Scientist: The target is a bacterial TfoX N-terminal domain-containing protein: MGYDPRLFERIKDALMRKTGWSEHDALGGRTCVVNGRDFVGAVEDGLIALCEKEALQKHLALKHCSQFAHKNKIVEGWVKVSMDALKTAKQLSRWVEASFNYAMTMPPPAAKPAKKSAPKKSAKKPVKAASKKPAKKK

The starting design is a 69-residue minibinder: SDERFQRLMRAFVKEGYDEGWLHRISARSFERAAYRFARRRGYSRRFAREFAREAREMYPVIREFMPDD

In silico complex, binder last:
């Protein structure tokens, strides 16, 4: 619908050794959240990643990167990476890990952490239970 | 404007990728190549020095995130 599910599974595979993150639909696709923030996700034709402002400018020098726009508006702080630059797990992991590390360095928002130790990848998805509460109104 | 620097940087990086030298170039040589690229396009020495300095600062990110062959 708004993202490539196969790409999103690859993103989660790159995060399988990281803890403290969750997933949900956002930004016109599906994203992962850590430290109270969306930081990486899949949209219809690529990966999107949260970047430090200066890093974003450097990423945009690459032909496979562009500013992410959603509903015809630039989403500040986000780069979009085309599939051509994501052919291998190593290439994809560079993006996922960079955005995860950046999100972990940002000041935490005033939200309580949803800490769960799920060391193995179990088919545990935050189904509609995670979306029933309008918790995003903070 | 940042937009002109951005477009020129993308053209420079694309040239290095397409010609095959971006994968092998050092930071110093990348900076020098950026200077010459701007001068070939008619920019002043002052602009070309600034462009080259910015390219040198971008080099680690460019090399880390460029697609592999």
């Amino acid at each position: 619908m708004g993202y490539d599910p196969r790409l999103f599974e690859r993103i989660k595979d790159a995060l399988m050794r990281k803890t403290g993150w969750s997933e949900h639909d956002a930004l016109g696709g599906r994203t992962c959240v850590v430290n109270g923030r969306d930081f990486v996700g899949a949209v219809e034709d690529g990966l999107i990643a949260l970047c430090e402002k200066e890093a974003l400018q450097k990423h945009l020098a690459l032909k496979h990167c562009s500013q992410f726009a959603h509903k015809n508006k630039i989403v500040e702080g986000w780069v979009k990476v085309s599939m051509d630059a994501l052919k291998t797990a190593k290439q994809l992991s560079r993006w996922v890990e960079a955005s995860f590390n950046y999100a972990m360095t940002m000041p935490p928002p005033a939200a309580k952490p949803a800490k769960k130790s799920a060391p193995k990848k179990s088919a545990k998805k935050p189904v509609k239970a995670a979306s029933k509460k309008p918790a995003k109104k903070k | 404007s940042d937009e002109r620097f951005q477009r020129l940087m993308r053209a420079f990086v694309k040239e290095g990728y397409d010609e095959g030298w971006l994968h092998r170039i050092s930071a110093r040589s990348f900076e020098r190549a950026a200077y010459r690229f701007a001068r070939r396009r008619g920019y002043s020495r002052r602009f070309a020095r600034e462009f080259a300095r910015e390219a040198r600062e971008m080099y680690p990110v460019i090399r880390e995130f460029m697609p592999d062959d």

Where do they meet?

Colleague: The binder's first and third helices and the following loop cover the target's Gln57 to Cys65, along with its Ala85, Arg94 and Trp95. Every structure and outcome here is predicted, not measured.

Scientist: The first mutant has lysine in place of Pro67 and asparagine in place of Asp68. In that loop, proline rests on the target's His64 and Ala85, and aspartate grazes its Gln91. How does it fare against the parent sequence, our best design so far?

Colleague: It is predicted to fare worse. No reliable pose emerges, and neither edit can be singled out.

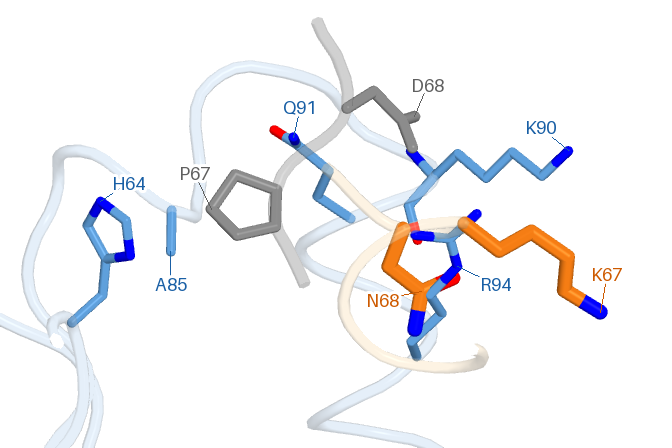
Lysine and asparagine in place of Pro67 and Asp68, overlaid on the parent's pose, with old side chains gray, new ones orange and the target's His64, Ala85, Lys90, Gln91 and Arg94 blue. Only one of the repeated predictions is pictured each time, with dashes for its possible hydrogen bonds; the text goes by what most predictions agree on, which may be fewer bonds.

Scientist: Is leucine in place of Arg63 favourable? That third-helix arginine has no lasting target contact.

Colleague: It is predicted to be neutral, so the parent sequence stays. Leucine makes no lasting contact either, which may be why.

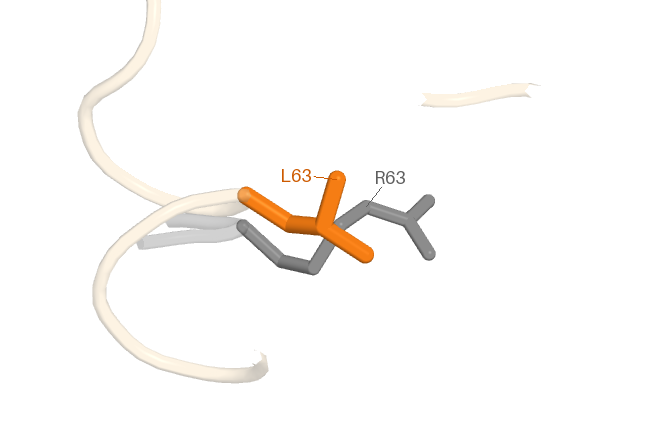
Leucine in place of Arg63, with no target residue close enough to draw.

Scientist: Is phenylalanine in place of His23, a loop residue off the interface, a downgrade?

Colleague: No, a predicted upgrade, and it is kept. Phe23 also stays off the target. Elsewhere, the binder's Met58 and Met66 gain contact with the target's Ala61 and Leu62 respectively, while the binder's Ile62 leaves that leucine and its Asp18 loses a salt bridge to the target's Lys63. The effect may be indirect, through the binder's fold.

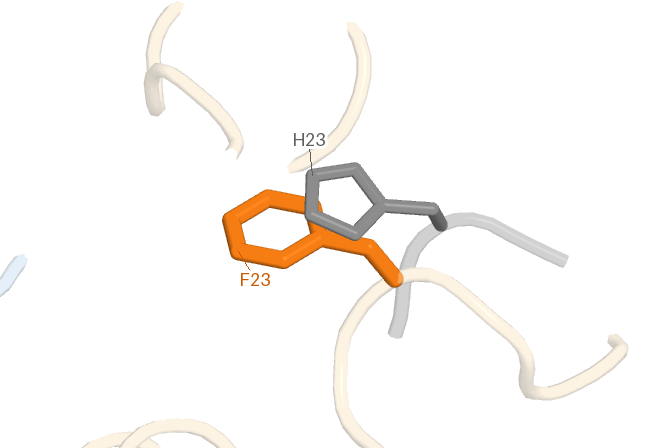
Phenylalanine in place of His23, with no target residue nearby.

Scientist: Take leucine in place of Phe12, in the first helix, and histidine back in place of Phe23. Neither phenylalanine engages the target. True or false: binding suffers.

Colleague: True, it is predicted to bind less well. Neither replacement engages the target, but both new methionine contacts vanish. That fits undoing the previous edit, though Leu12 could contribute.

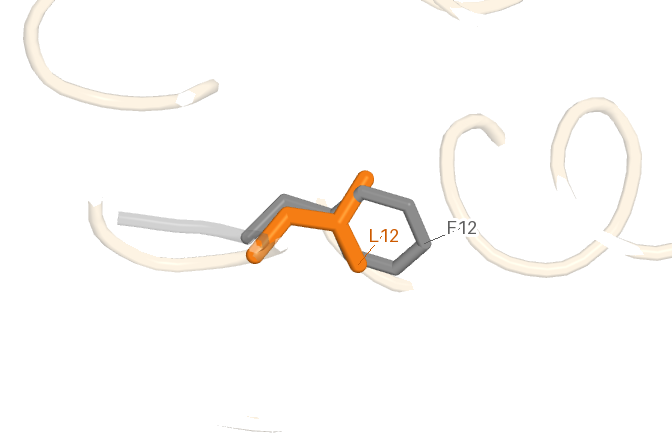
Leucine in place of Phe12, with no target residue in range.

Scientist: Would aspartate in place of Pro67, which lies against the target's His64 and Ala85, hurt the grip?

Colleague: Yes, predicted binding weakens greatly, and no dependable pose remains. A charge may suit that small patch poorly, and proline's backbone rigidity is lost.

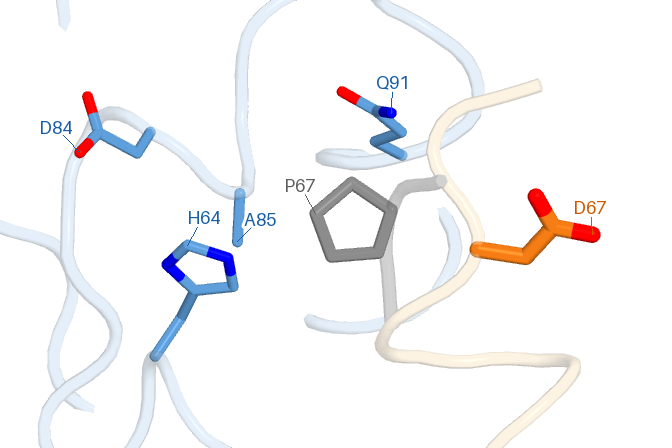
Aspartate in place of Pro67, overlaid on the parent's pose beside the target's His64, Asp84, Ala85 and Gln91.

Scientist: Assume isoleucine in place of Pro67, on that same patch. Is binding predicted to drop?

Colleague: Yes, sharply. Isoleucine touches the target's Ala85 and Gln91 but misses its His64. Being nonpolar seems insufficient, so proline's ring shape probably matters.

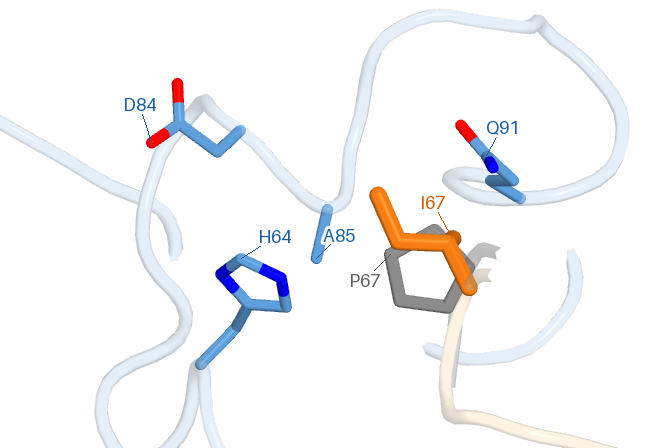
Isoleucine in place of Pro67, near the target's His64, Asp84, Ala85 and Gln91.

Scientist: How does tryptophan in place of Glu64 fare? This third-helix glutamate has a backbone hydrogen bond to the target's Arg94.

Colleague: Far worse, by prediction, with no trustworthy pose. Added bulk or the loss of negative charge beside that arginine could be responsible.

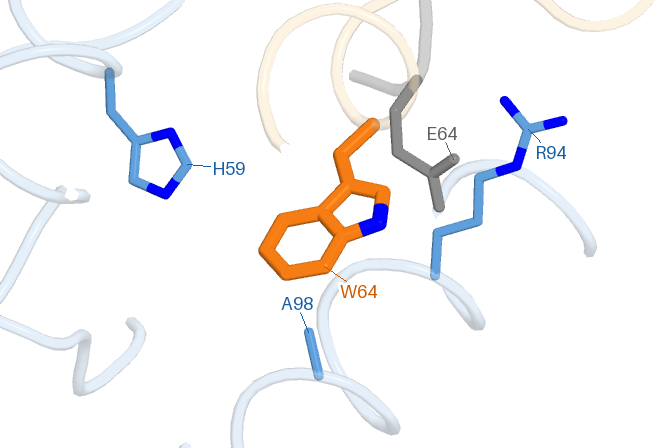
Tryptophan in place of Glu64, near the target's His59, Arg94 and Ala98.

Scientist: Is leucine in place of Gln6 favourable? That first-helix glutamine hydrogen-bonds to the backbone of the target's Gln57.

Colleague: Yes, it is predicted to be favourable, and it joins the parent sequence. Leucine gives up the bond and nestles against the target's Leu60 and Ala61, a nonpolar surface that probably prefers a hydrocarbon partner.

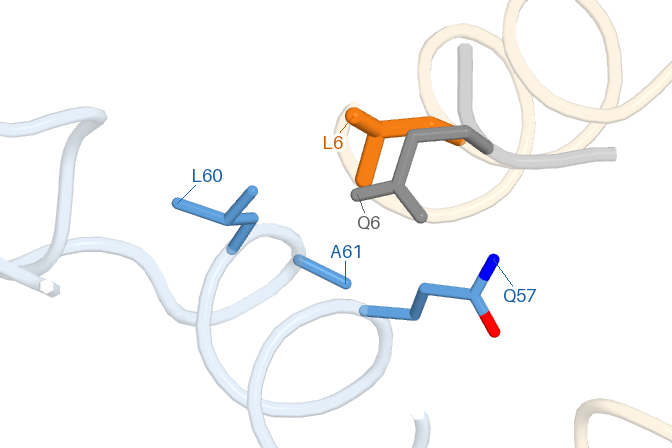
Leucine in place of Gln6, near the target's Gln57, Leu60 and Ala61.

Scientist: Is phenylalanine in place of Leu6, on that same surface, a downgrade?

Colleague: Yes, a predicted downgrade. It still touches the target's Leu60 and Ala61, so the contacts alone don't explain it. Perhaps the broad ring fits less snugly.

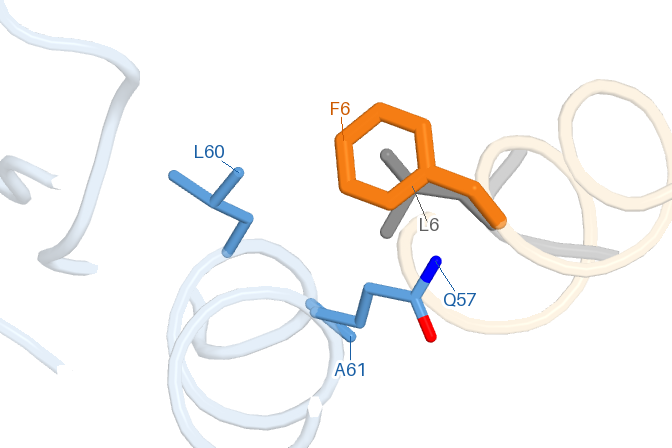
Phenylalanine in place of Leu6, beside the target's Gln57, Leu60 and Ala61.

Scientist: Now take lysine in place of Arg10 and leucine in place of Arg63. From the first helix, Arg10 hydrogen-bonds to the target's backbone at Leu60, Leu62 and Cys65 and leans on its Leu60 and Ala61. Arg63 now brushes the target's Arg94. Is it true that binding suffers?

Colleague: No, it is expected to bind better, and both edits are kept. Lys10 retains those bonds and the alanine contact, Leu63 sits free of the target, and the binder's Met58 reaches the target's Leu62. Lysine's charged tip plausibly suits the clustered backbone oxygens. Leu63 alone looks neutral, but in an earlier parent sequence, so the credit is uncertain.

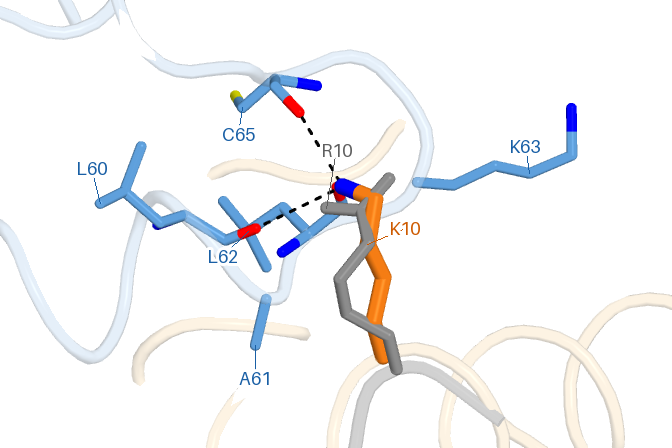
Lysine in place of Arg10, near the target's Leu60, Ala61, Leu62, Lys63 and Cys65.

Scientist: Would alanine in place of Leu6, with arginine back in place of Lys10, hurt the grip? Leucine covers the target's Leu60 and Ala61, and lysine bonds to its backbone.

Colleague: Yes, modelled binding weakens greatly. Ala6 loses steady contact, and Arg10 lacks the bond to the target's Leu62. Alanine is probably too short, though either edit may contribute.

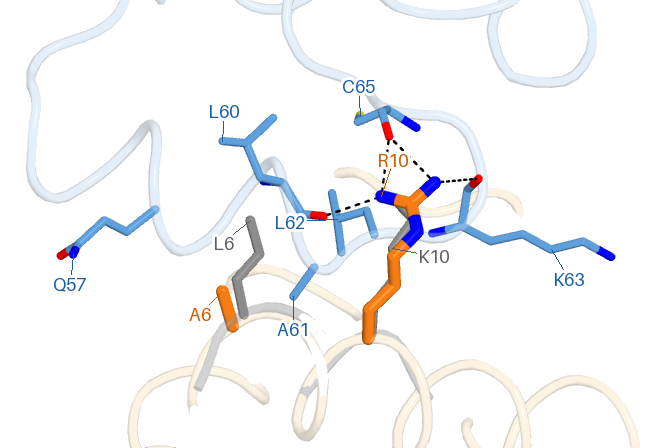
Alanine and arginine in place of Leu6 and Lys10, near the target's Gln57, Leu60, Ala61, Leu62, Lys63 and Cys65.

Scientist: Suppose glutamine in place of Glu64, the partner of the target's Arg94. Is binding predicted to drop?

Colleague: Yes, steeply. The backbone bond to that arginine survives, but the binder's Lys10 loses its bonds to the target's backbone. Glutamine is similar in size but neutral, suggesting that the charge helps seat the binder.

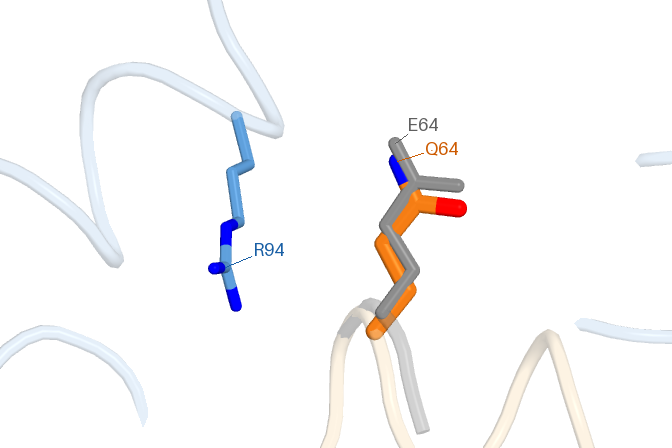
Glutamine in place of Glu64, beside the target's Arg94.

Scientist: How does tyrosine in place of Leu6 fare with aspartate in place of Pro67? Leucine meets the target's Leu60 and Ala61, and proline its His64 and Ala85.

Colleague: It is predicted to fare far worse, with no convincing placement. Asp67 alone shows a similar drop, so tyrosine's share is unclear.

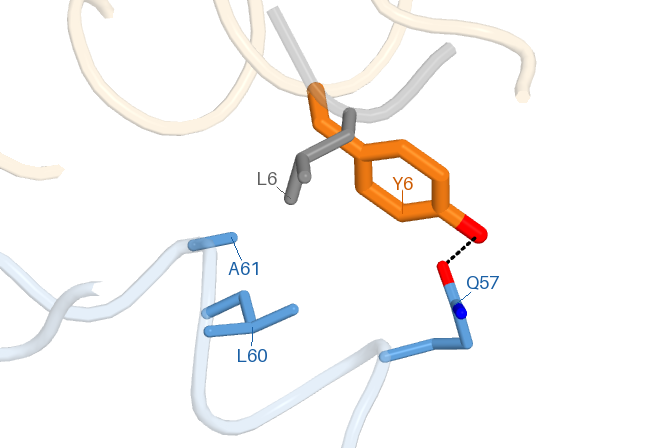
Tyrosine in place of Leu6, near the target's Gln57, Leu60 and Ala61.

Scientist: Is tyrosine in place of Phe65 favourable? This third-helix ring sits among the target's His59, Arg94, Trp95 and Ala98.

Colleague: No, the prediction is unfavourable. Tyrosine trades the target's Ala98 for its Leu62, and the binder's Asp69 loses a salt bridge to the target's Lys87. The pocket may accommodate the added hydroxyl poorly.

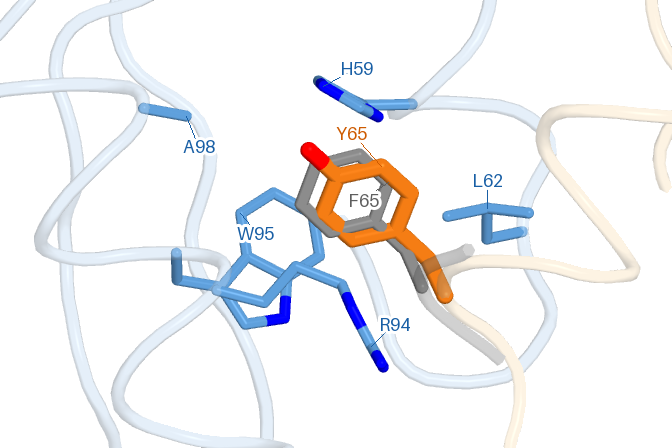
Tyrosine in place of Phe65, among the target's His59, Leu62, Arg94, Trp95 and Ala98.

Scientist: Is leucine in place of Asp2, a loop residue skimming the target's Gln57, a downgrade?

Colleague: Yes, a computed downgrade. Leucine finds no stable partner on the target, though losing so faint a contact hardly explains the result.

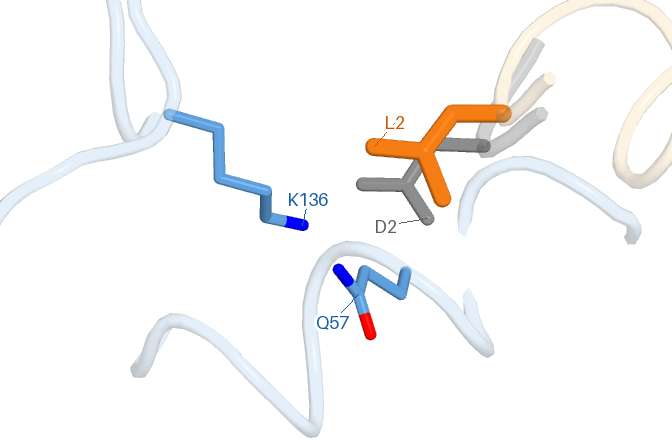
Leucine in place of Asp2, near the target's Gln57 and Lys136.

Scientist: Consider leucine in place of Phe12 with arginine in place of Glu31, in the second helix. Neither old residue holds onto the target. True or false: binding suffers.

Colleague: False, it is predicted to bind better, and both edits carry forward. Neither new residue holds onto the target, and the binder's Lys10 loses its bond to the target's Leu62, so the contacts offer no explanation. Neither edit appears alone, so neither takes the credit.

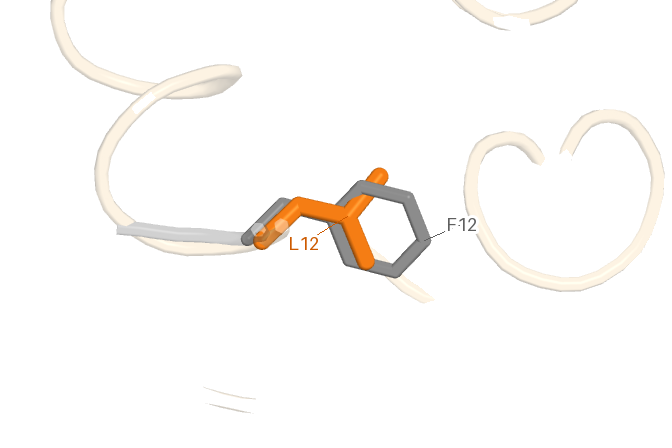
Leucine in place of Phe12, with no target residue close by.

Scientist: Would isoleucine in place of Met9 and tryptophan in place of Lys10 hurt the grip? Both old residues touch the target's Ala61, and lysine bonds to its Leu60 backbone.

Colleague: Yes, expected binding is much weaker, and the pose is uncertain. Tryptophan may crowd the backbone site, or branched isoleucine may disturb the helix.

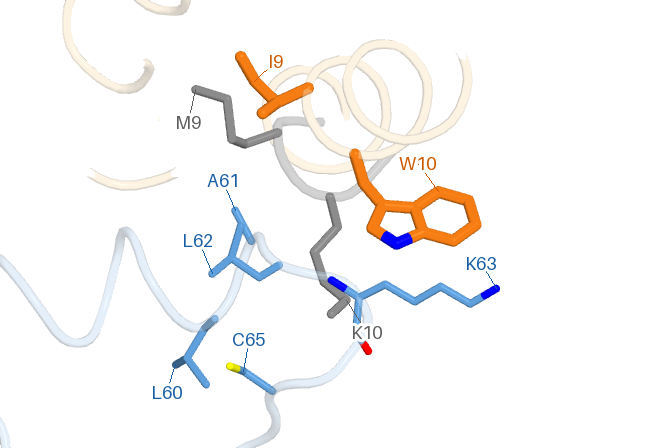
Isoleucine and tryptophan in place of Met9 and Lys10, near the target's Leu60, Ala61, Leu62, Lys63 and Cys65.

Scientist: Assume glutamine in place of that same Lys10, and tryptophan in place of Met66, a loop residue lying on the target's Leu62 and Lys63. Does predicted binding drop?

Colleague: Yes, a great deal. Gln10 keeps lysine's contacts, but Trp66 touches only the target's Leu62, and the binder's Tyr17 also leaves the target's Lys63. Lost charge, lost packing or both may be the cause.

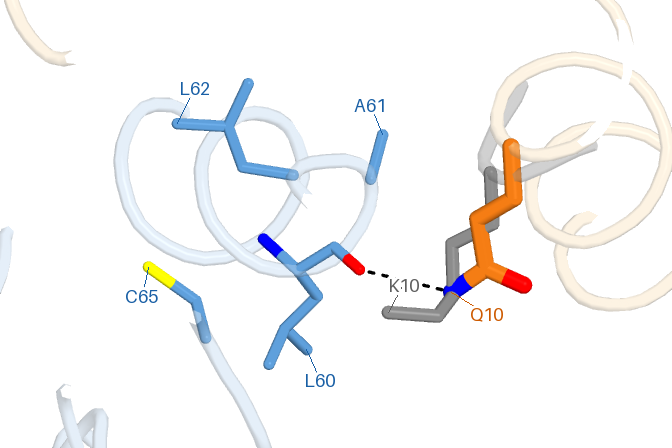
Glutamine in place of Lys10, near the target's Leu60, Ala61, Leu62 and Cys65.

Scientist: How does phenylalanine in place of Lys10 fare, given lysine's hold on the target's Leu60 backbone and Ala61?

Colleague: Far worse, in the prediction. The ring still meets the alanine but cannot make the hydrogen bond, suggesting that this site needs a donor.

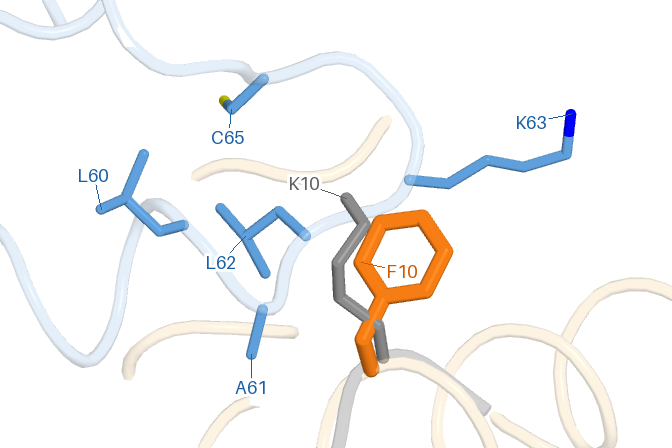
Phenylalanine in place of Lys10, near the target's Leu60, Ala61, Leu62, Lys63 and Cys65.

Scientist: Which design comes out best overall?

Colleague: The one carrying Leu6, Lys10, Leu12, Phe23, Arg31 and Leu63. It is predicted to bind far better than the starting design, with a confidently modelled interface: SDERFLRLMKALVKEGYDEGWLFRISARSFRRAAYRFARRRGYSRRFAREFAREAREMYPVILEFMPDD

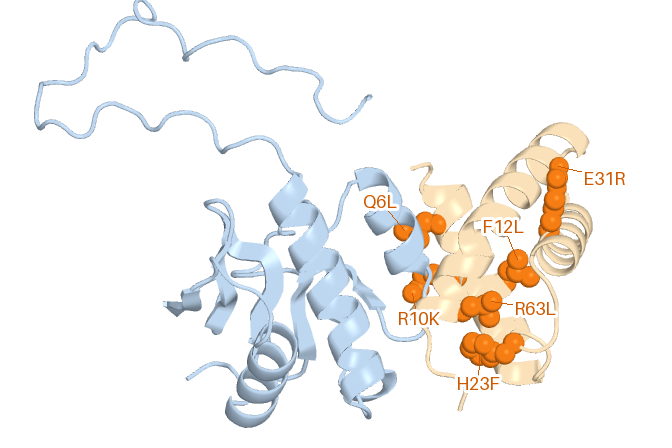
The final complex, with the target pale blue, the binder pale orange and side chains that differ from the start as orange spheres.

Scientist: So what does this target want from a binder?

Colleague: On the binder's first helix, the predictions favour a medium-sized nonpolar side chain, Leu6, against the target's Leu60 and Ala61, and a positively charged hydrogen-bond donor, Lys10, facing the target's backbone. Further along, they favour negatively charged Glu64 beside the target's Arg94, the plain aromatic ring of Phe65 among the target's His59, Arg94, Trp95 and Ala98, and Pro67 on the target's His64 and Ala85.

Around these, the binder's Met9, Tyr17, Met58, Val61, Ile62 and Met66 pack along the target's Lys58 to Lys63, and its Glu57 forms a salt bridge with the target's Lys58, though none is tested alone. Edits off the interface, such as Phe23, can also improve predicted binding.

The predictions argue against phenylalanine at binder positions 6 or 10, removing the charge at 64, adding a hydroxyl at 65 and replacing the proline at 67.